The target is a PIN domain-containing protein from Hyphomicrobiales, and the sequence used here may be just one domain of it. The site of interest is mostly helical, with a few loop residues, and mixes hydrophobic side chains with polar and charged ones.

Target sequence: MIGIDTNVLLRWLVDAGTIDDAPDQTHVVEDLILHSEEQFFVNHIVIAETIWVLRNRMGQKKTIIRDIIERILHAANVTVLDPDSVSSALNSFLNYPGDYSDHLIGEVNRKNGCRTTMTFDKAASKSPNFSELQR

The binder was a 118-residue nanobody (VHH), with three variable loops, CDR1 to CDR3, on a supporting framework.

Starting design: QWQLVESGGGLVQAGGSLRLSCTASGFTVGDYLMGWYRQTAGNEREWVAFISSAGNTQYADSVKGRFTISRDNAKNTVYLQMNSLKPEDTAVYYCAALDFDDRYKFHWGQGTPVTVSS

Co-folded model of the target and the binder:
Amino acid sequence: MIGIDTNVLLRWLVDAGTIDDAPDQTHVVEDLILHSEEQFFVNHIVIAETIWVLRNRMGQKKTIIRDIIERILHAANVTVLDPDSVSSALNSFLNYPGDYSDHLIGEVNRKNGCRTTMTFDKAASKSPNFSELQR
Amino acid sequence: QWQLVESGGGLVQAGGSLRLSCTASGFTVGDYLMGWYRQTAGNEREWVAFISSAGNTQYADSVKGRFTISRDNAKNTVYLQMNSLKPEDTAVYYCAALDFDDRYKFHWGQGTPVTVSS
């Protein structure tokens, strides 16, 4: 099993054309498949950085980002760390203000027995996973 | 040293057209994600369009159907064809190269101003 970093994943997504809002053509989970005898691993930091670049550098809509990450989650030769928390954080990212990383923090904390996550961030506190701290 | 030089900006009437050019030196435009951004005074730069190394294009909703990004690898140049221009398109337009190999660093051009009069 081989870990991949954010630079590799992003170049892979861009070169495969998976960022197109109609990615029904041919790009190519086949570049992933060229390593088909090998399994790849993607951790939370890589997912969060990938989403941040797609959103804040490449100006992609949240729905397009969700579709991209969903394809990664279902890729046969790619294992994503804690895929249920990633999926839940994507839903929160779509439904509430705040960055994906905020929502991932909230989902991972809830999965590990936290009844809430405290934050100073007014945007993140719109999510039911968070409670706003007053200064 | 990476350099990007924009040209083709100017004053145009609403409904008109302009073609922006971005010529690169120090790197090959076909190897990177190339894009156009625009900025109005007091605001952050807004993404307009991308062209990937594979030639796939993406557009912001505000320009989709009116603007076309293209690339000429032989001239190491990226273009933005802007049609059906609106006063809202008035901005300084920047060419950008996203360097995935250097922590997603943007390399920016100097910008070319575009003014669309009503």

Residues are numbered sequentially along each chain, not by an antibody scheme. Nothing was measured at the bench: all structures and effects on binding were computed. A script chose the changes, and each mutant was made from the best design so far and compared with it. At first that was the starting design, which the model could not place on the target with confidence.

## Mutant 1: L33A

Introduced into this binder, L33A was a predicted setback for binding. It trimmed Leu33 in CDR1 to a methyl group. Neither version had a reliable position on the target, so contacts could not explain the drop, although the loss of hydrophobic surface was a plausible cause. Leucine stayed.

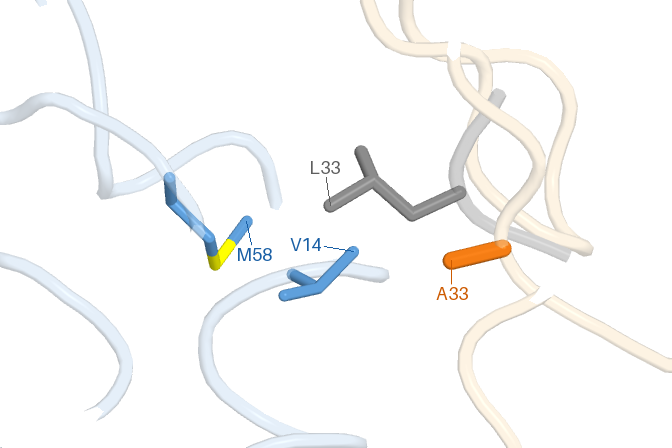
L33A near target Val14 and Met58, with the old side chain in gray, the new one in orange and target residues in blue. Throughout, dashed lines are the polar contacts of just the one model drawn; only those that persist from model to model count as bonds in the text.

## Mutant 2: F100I

F100I made predicted binding little different. In CDR3, the aromatic ring of Phe100 gave way to a smaller, branched side chain that was still hydrophobic. The binder's placement remained uncertain, but the tie suggested that the ring was dispensable at this stage. The change was not kept.

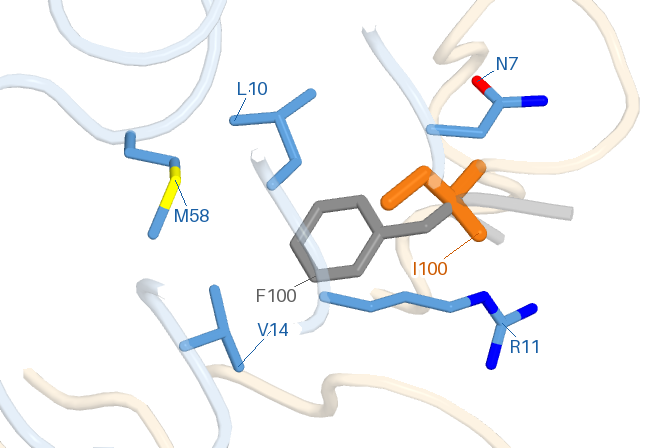
F100I with target Asn7, Leu10, Arg11, Val14 and Met58.

## Mutant 3: D31L

Relative to the best design so far, D31L gave a roughly equivalent binder in the model. Replacing Asp31 in CDR1 with leucine removed a negative charge and added a greasy side chain. Even this sharp switch in chemistry produced no trustworthy interface, and aspartate was retained.

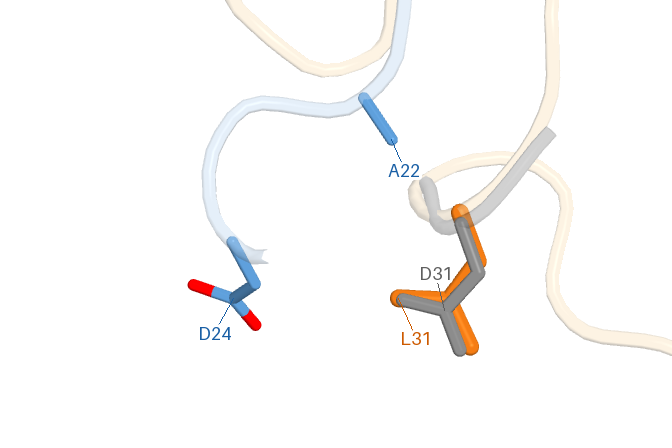
D31L with target Ala22 and Asp24.

## Mutant 4: F100L

For F100L, the computed verdict on binding was neutral. Like isoleucine, leucine kept this CDR3 position hydrophobic while giving up the ring. There were no dependable contacts to compare, but the exact shape of the side chain again seemed to matter little. Phe100 remained.

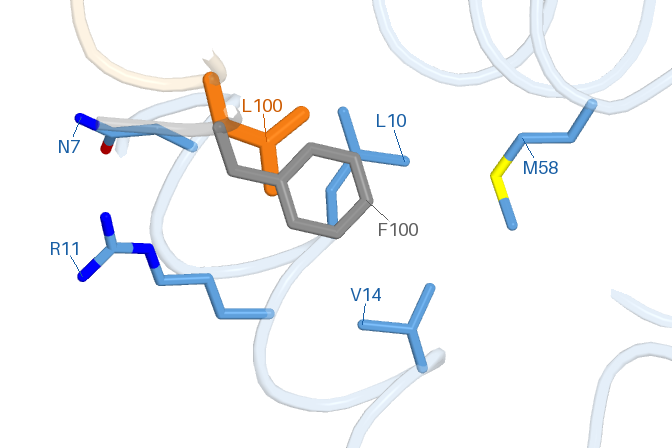
F100L alongside target Asn7, Leu10, Arg11, Val14 and Met58.

## Mutant 5: S52D

Given S52D, the binder was expected to bind the target worse. The small, neutral Ser52 in CDR2 became a negatively charged aspartate, which is costly to bury without a suitable partner. With neither complex well defined, that explanation was only a guess. The change was dropped.

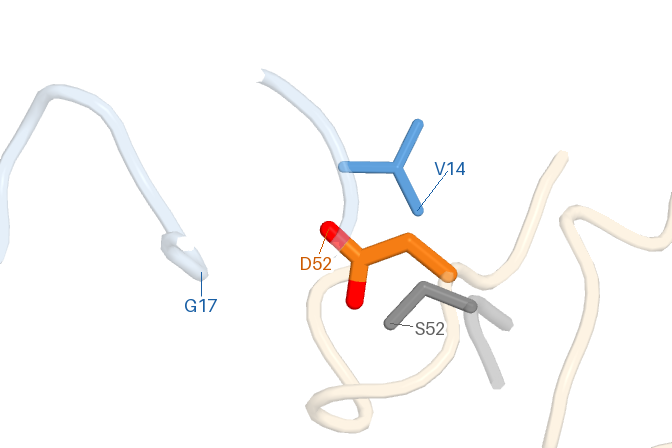
S52D with target Val14 and Gly17.

## Mutant 6: Y104L

With Y104L, the complex was predicted to form about as readily as before. Tyr104 in CDR3 lost both its ring and its hydroxyl. Because the model could not settle on where either version sat, the tie said little about what tyrosine might offer in a defined interface. Tyr104 was left in place.

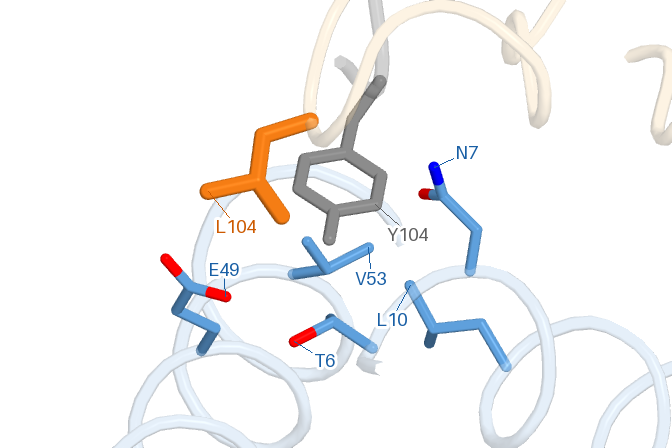
Y104L with target Thr6, Asn7, Leu10, Glu49 and Val53.

## Mutant 7: N56R

Introducing N56R was a neutral change for modelled binding. It exchanged the short amide of Asn56 in CDR2 for a long, positively charged side chain. Arginine can pair with acidic residues, but no reliable arrangement of the two proteins emerged, and the change was set aside.

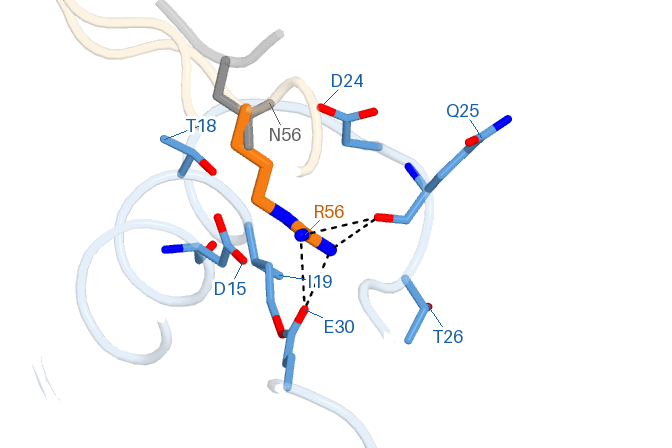
N56R with target residues including Asp15, Ile19, Asp24 and Glu30.

## Mutant 8: L33N+S53Y+F100Y

L33N+S53Y+F100Y made predicted binding weaker. Every loop was altered: CDR1 traded leucine for a polar amide, CDR2 gained a large aromatic side chain, and the ring at position 100 in CDR3 acquired a hydroxyl. The binder's position was still unclear, and this mutant alone could not show which change did the harm. The combination was discarded.

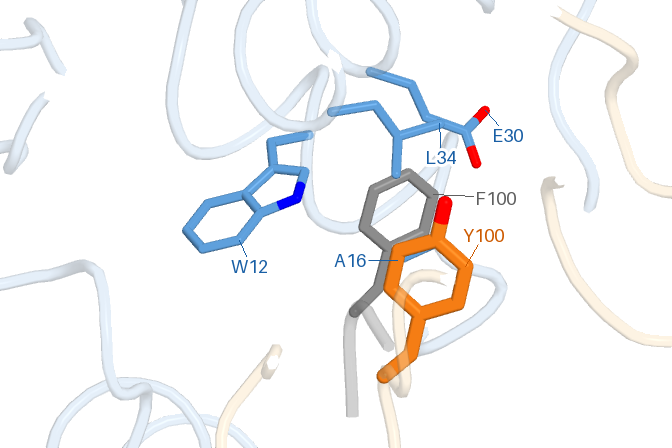
F100Y with target Trp12, Ala16, Glu30 and Leu34, with the old binder laid onto the new pose.

## Mutant 9: N56T+F100N+F106W

Compared with the best design so far, N56T+F100N+F106W gave a poorer predicted binder. Asn56 in CDR2 became threonine, while in CDR3 Phe100 turned small and polar and Phe106 grew into tryptophan. Losing hydrophobic character at position 100 may have hurt, but the changes came together and there were no firm contacts to consult. None was carried forward.

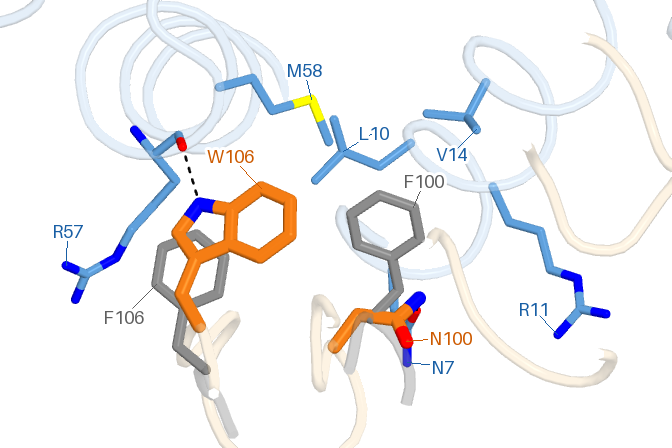
F100N and F106W with target Asn7, Leu10, Arg11, Val14, Arg57 and Met58.

## Mutant 10: F100Y

For F100Y on its own, the predicted binding verdict was neutral. This time the complex was defined well enough to read: the binder's Tyr100 rested against target Asn7, Leu10 and Arg11, neighbors on a helix. An aromatic ring suits both leucine and the hydrocarbon stretch of arginine. The clearer picture brought no clear gain, however, so the starting design remained the best design so far.

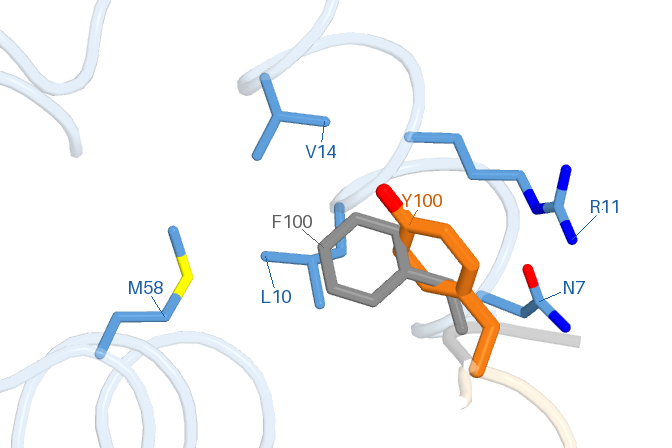
F100Y with target Asn7, Leu10, Arg11, Val14 and Met58.

## Mutant 11: L33F

Given L33F, the binder was expected to bind much as before. Its placement was unresolved with either residue. Set beside the loss with alanine, the result hinted that this CDR1 position needed some hydrophobic bulk but gained nothing from exceeding leucine. Leu33 stayed.

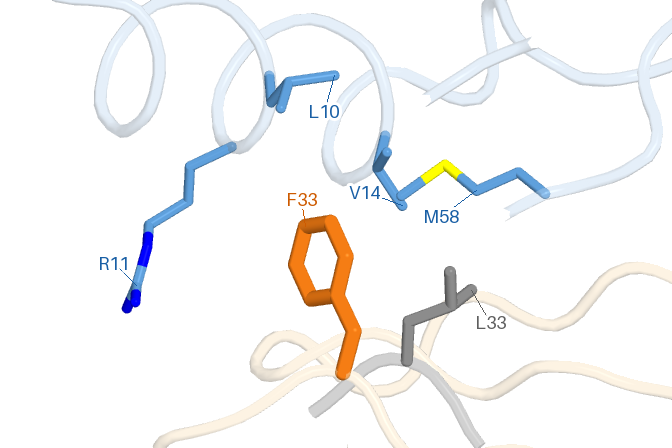
L33F with target Leu10, Arg11, Val14 and Met58.

## Mutant 12: S53Y

With S53Y, the complex was predicted to form far more readily. Where the serine version had no settled position, Tyr53 in CDR2 lay against target Arg11, Val14 and Asp15, and its backbone formed a hydrogen bond to Asp15. The broad ring probably covered the valine and the arginine's long stem in a way that serine could not.

The same change had been part of mutant 8, so its companions there had evidently cancelled the benefit. Since F100Y alone was neutral, L33N was the likelier culprit. The S53Y mutant became the best design so far.

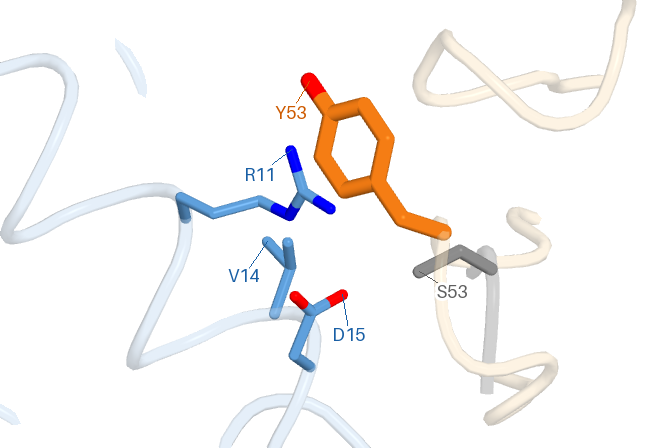
S53Y with target Arg11, Val14 and Asp15.

## Mutant 13: F106V

Added to this binder, F106V was a neutral change for predicted binding. Phe106 in CDR3 had leaned on target Arg57, and the smaller valine did too. Elsewhere, the binder's Leu98 picked up contact with target Met58. Target Asp15, meanwhile, lost its hydrogen bonds to the backbone of binder Tyr53 and Ala54, as well as its packing with Ala54. The gains and losses may have offset each other, and Phe106 was retained.

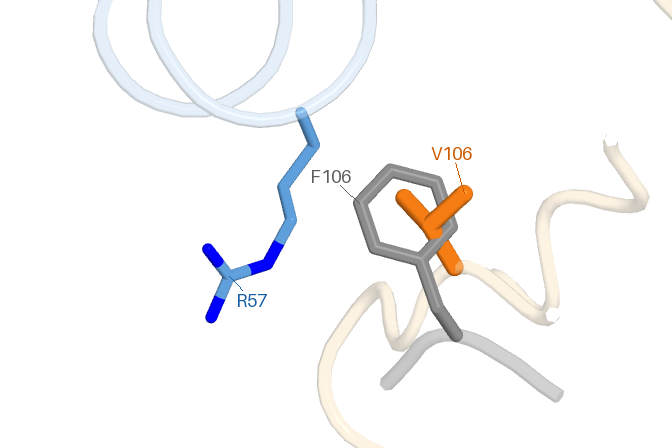
F106V with target Arg57.

## Mutant 14: Y53W

Y53W made modelled binding stronger. Tryptophan kept this CDR2 position against target Arg11 and Val14, but gave up the tyrosine's packing and backbone hydrogen bond with Asp15. The binder's Phe100 gained contact with target Asn7, while its Leu33 lost touch with target Val14.

The contacts alone did not make the gain obvious. One reading is that the larger double ring covered the nonpolar surface well enough to outweigh a lost hydrogen bond. Trp53 was carried forward in the new best design so far.

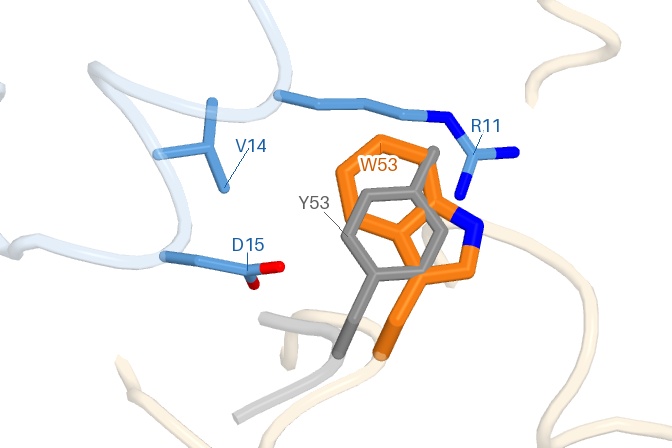
Y53W with target Arg11, Val14 and Asp15.

## Mutant 15: L33Y

Relative to the best design so far, L33Y gave a far poorer binder in the prediction. Leu33 in CDR1 had touched target Met58, and tyrosine reached both Met58 and Val14. CDR2 also gained contacts: Phe50 met target Arg57, Trp53 met target Pro23, and Asn56 hydrogen-bonded to target Asp15.

The losses lay in the framework and CDR3. The binder's Tyr37 no longer hydrogen-bonded to the backbone of target Arg57, its Trp47 left target Met58, and its Tyr104 left target Leu10. The longer, hydroxyl-tipped side chain may have shifted the binder on the surface. Bulk alone was a doubtful explanation, since phenylalanine had been tolerated, albeit in the starting design. Leucine was kept.

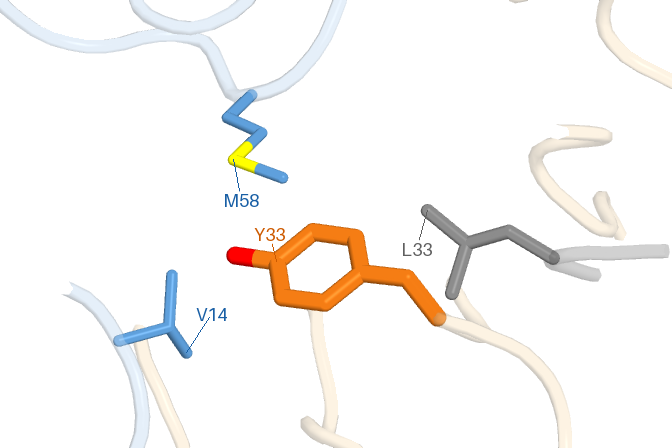
L33Y with target Val14 and Met58.

## Mutant 16: F100D

For F100D, the computed binding verdict was unfavorable. Phe100 in CDR3 had nestled against target Asn7, Leu10 and Arg11, with a hydrogen bond from its backbone to Asn7. Aspartate still touched Asn7 and formed a salt bridge with Arg11, but lost the hydrogen bond and the contact with Leu10.

Other gains did not rescue it: binder Trp53 reached target Leu10, binder Tyr104 reached target Thr6, and binder Asn56 hydrogen-bonded to target Asp15. With isoleucine, leucine and tyrosine all tolerated earlier, nonpolar surface seemed to be worth more here than a charge pair. Phe100 stayed.

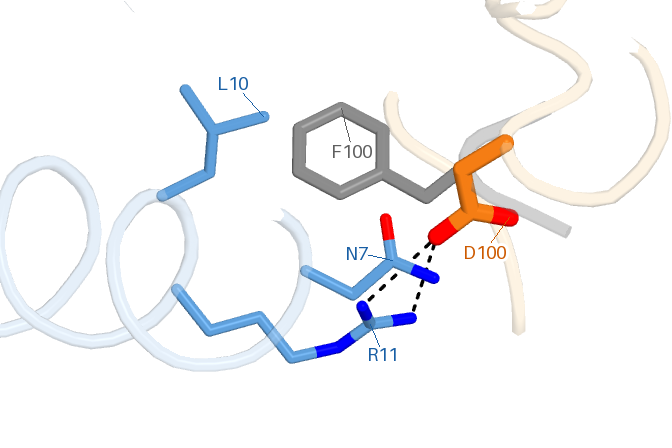
F100D with target Asn7, Leu10 and Arg11.

## Mutant 17: Y32F+A54G+Q58Y

Given Y32F+A54G+Q58Y, the binder was expected to bind the target better. Position 32 in CDR1 had no consistent contact with the target as either tyrosine or phenylalanine. In CDR2, Gly54 preserved the backbone hydrogen bond to target Asp15 but lost the packing that alanine had provided.

The biggest shift came at position 58, also in CDR2. Glutamine had touched target Ile19 and hydrogen-bonded to the backbone of Asp20. Tyrosine instead lay against target Val14 and Gly17 and hydrogen-bonded to the backbone of both. Glycine leaves the main chain accessible, which suits a flat ring with a hydroxyl at its tip. That could have helped, but none of these changes was tested alone, so the credit belonged to the set. All three were kept.

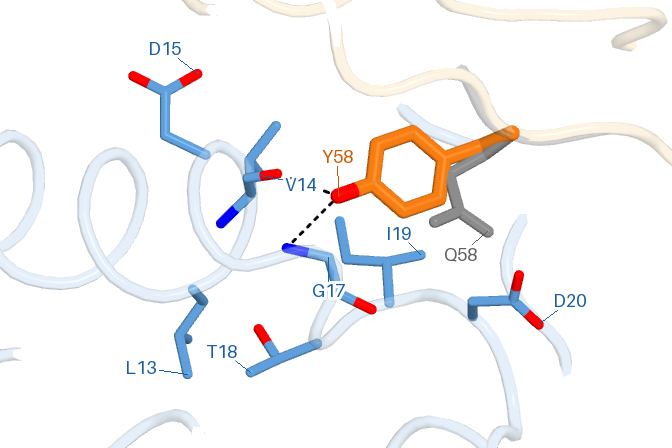
Q58Y with target residues including Val14, Gly17, Ile19 and Asp20.

## The final design

Mutant 17 was the best design overall, differing from the start by Y32F+S53W+A54G+Q58Y. Its predicted binding was far better than that of the starting design, although confidence in the modelled interface was only moderate.

Final sequence: QWQLVESGGGLVQAGGSLRLSCTASGFTVGDFLMGWYRQTAGNEREWVAFISWGGNTYYADSVKGRFTISRDNAKNTVYLQMNSLKPEDTAVYYCAALDFDDRYKFHWGQGTPVTVSS

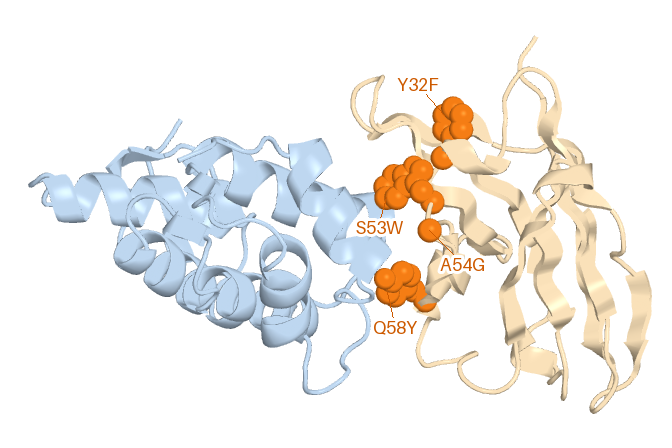
The whole final complex, with the target in pale blue, the binder in pale orange and the side chains that differ from the start as orange spheres.

## What this target wants

Above all, the predictions favor a large aromatic side chain at binder position 53, lying over target Arg11, Val14 and Asp15. Tyrosine brought the large gain, and tryptophan improved on it. Around that ring, the final design used small or neutral polar residues (Ser52, Gly54 and Asn56) to hydrogen-bond with target Asp15, while its Tyr58 engaged target Val14 and Gly17.

In CDR3, the predictions favor a hydrophobic or aromatic residue at position 100, facing target Asn7 and Leu10. The binder's Tyr104 touched those same residues plus Glu49 and Val53, and hydrogen-bonded to Asn7 and, through its backbone, to Arg57. Position 106 accepted either phenylalanine or valine.

Target Arg57 and Met58 formed another focus. The binder's Leu33 and Phe50 met the methionine, its Leu98 and Phe106 lay against the arginine, and its framework Tyr37 hydrogen-bonded to the arginine's backbone. Also from the framework, Trp47 covered target Gly59 and Gln60, and Asp61 formed a salt bridge with target Lys61.

The predictions argue against alanine or tyrosine at binder position 33, where a purely hydrophobic side chain of some bulk fared best. They also disfavor aspartate at position 52, perhaps because it would face the like charge of target Asp15, and at position 100, where even a salt bridge did not make up for losing the hydrophobic side chain.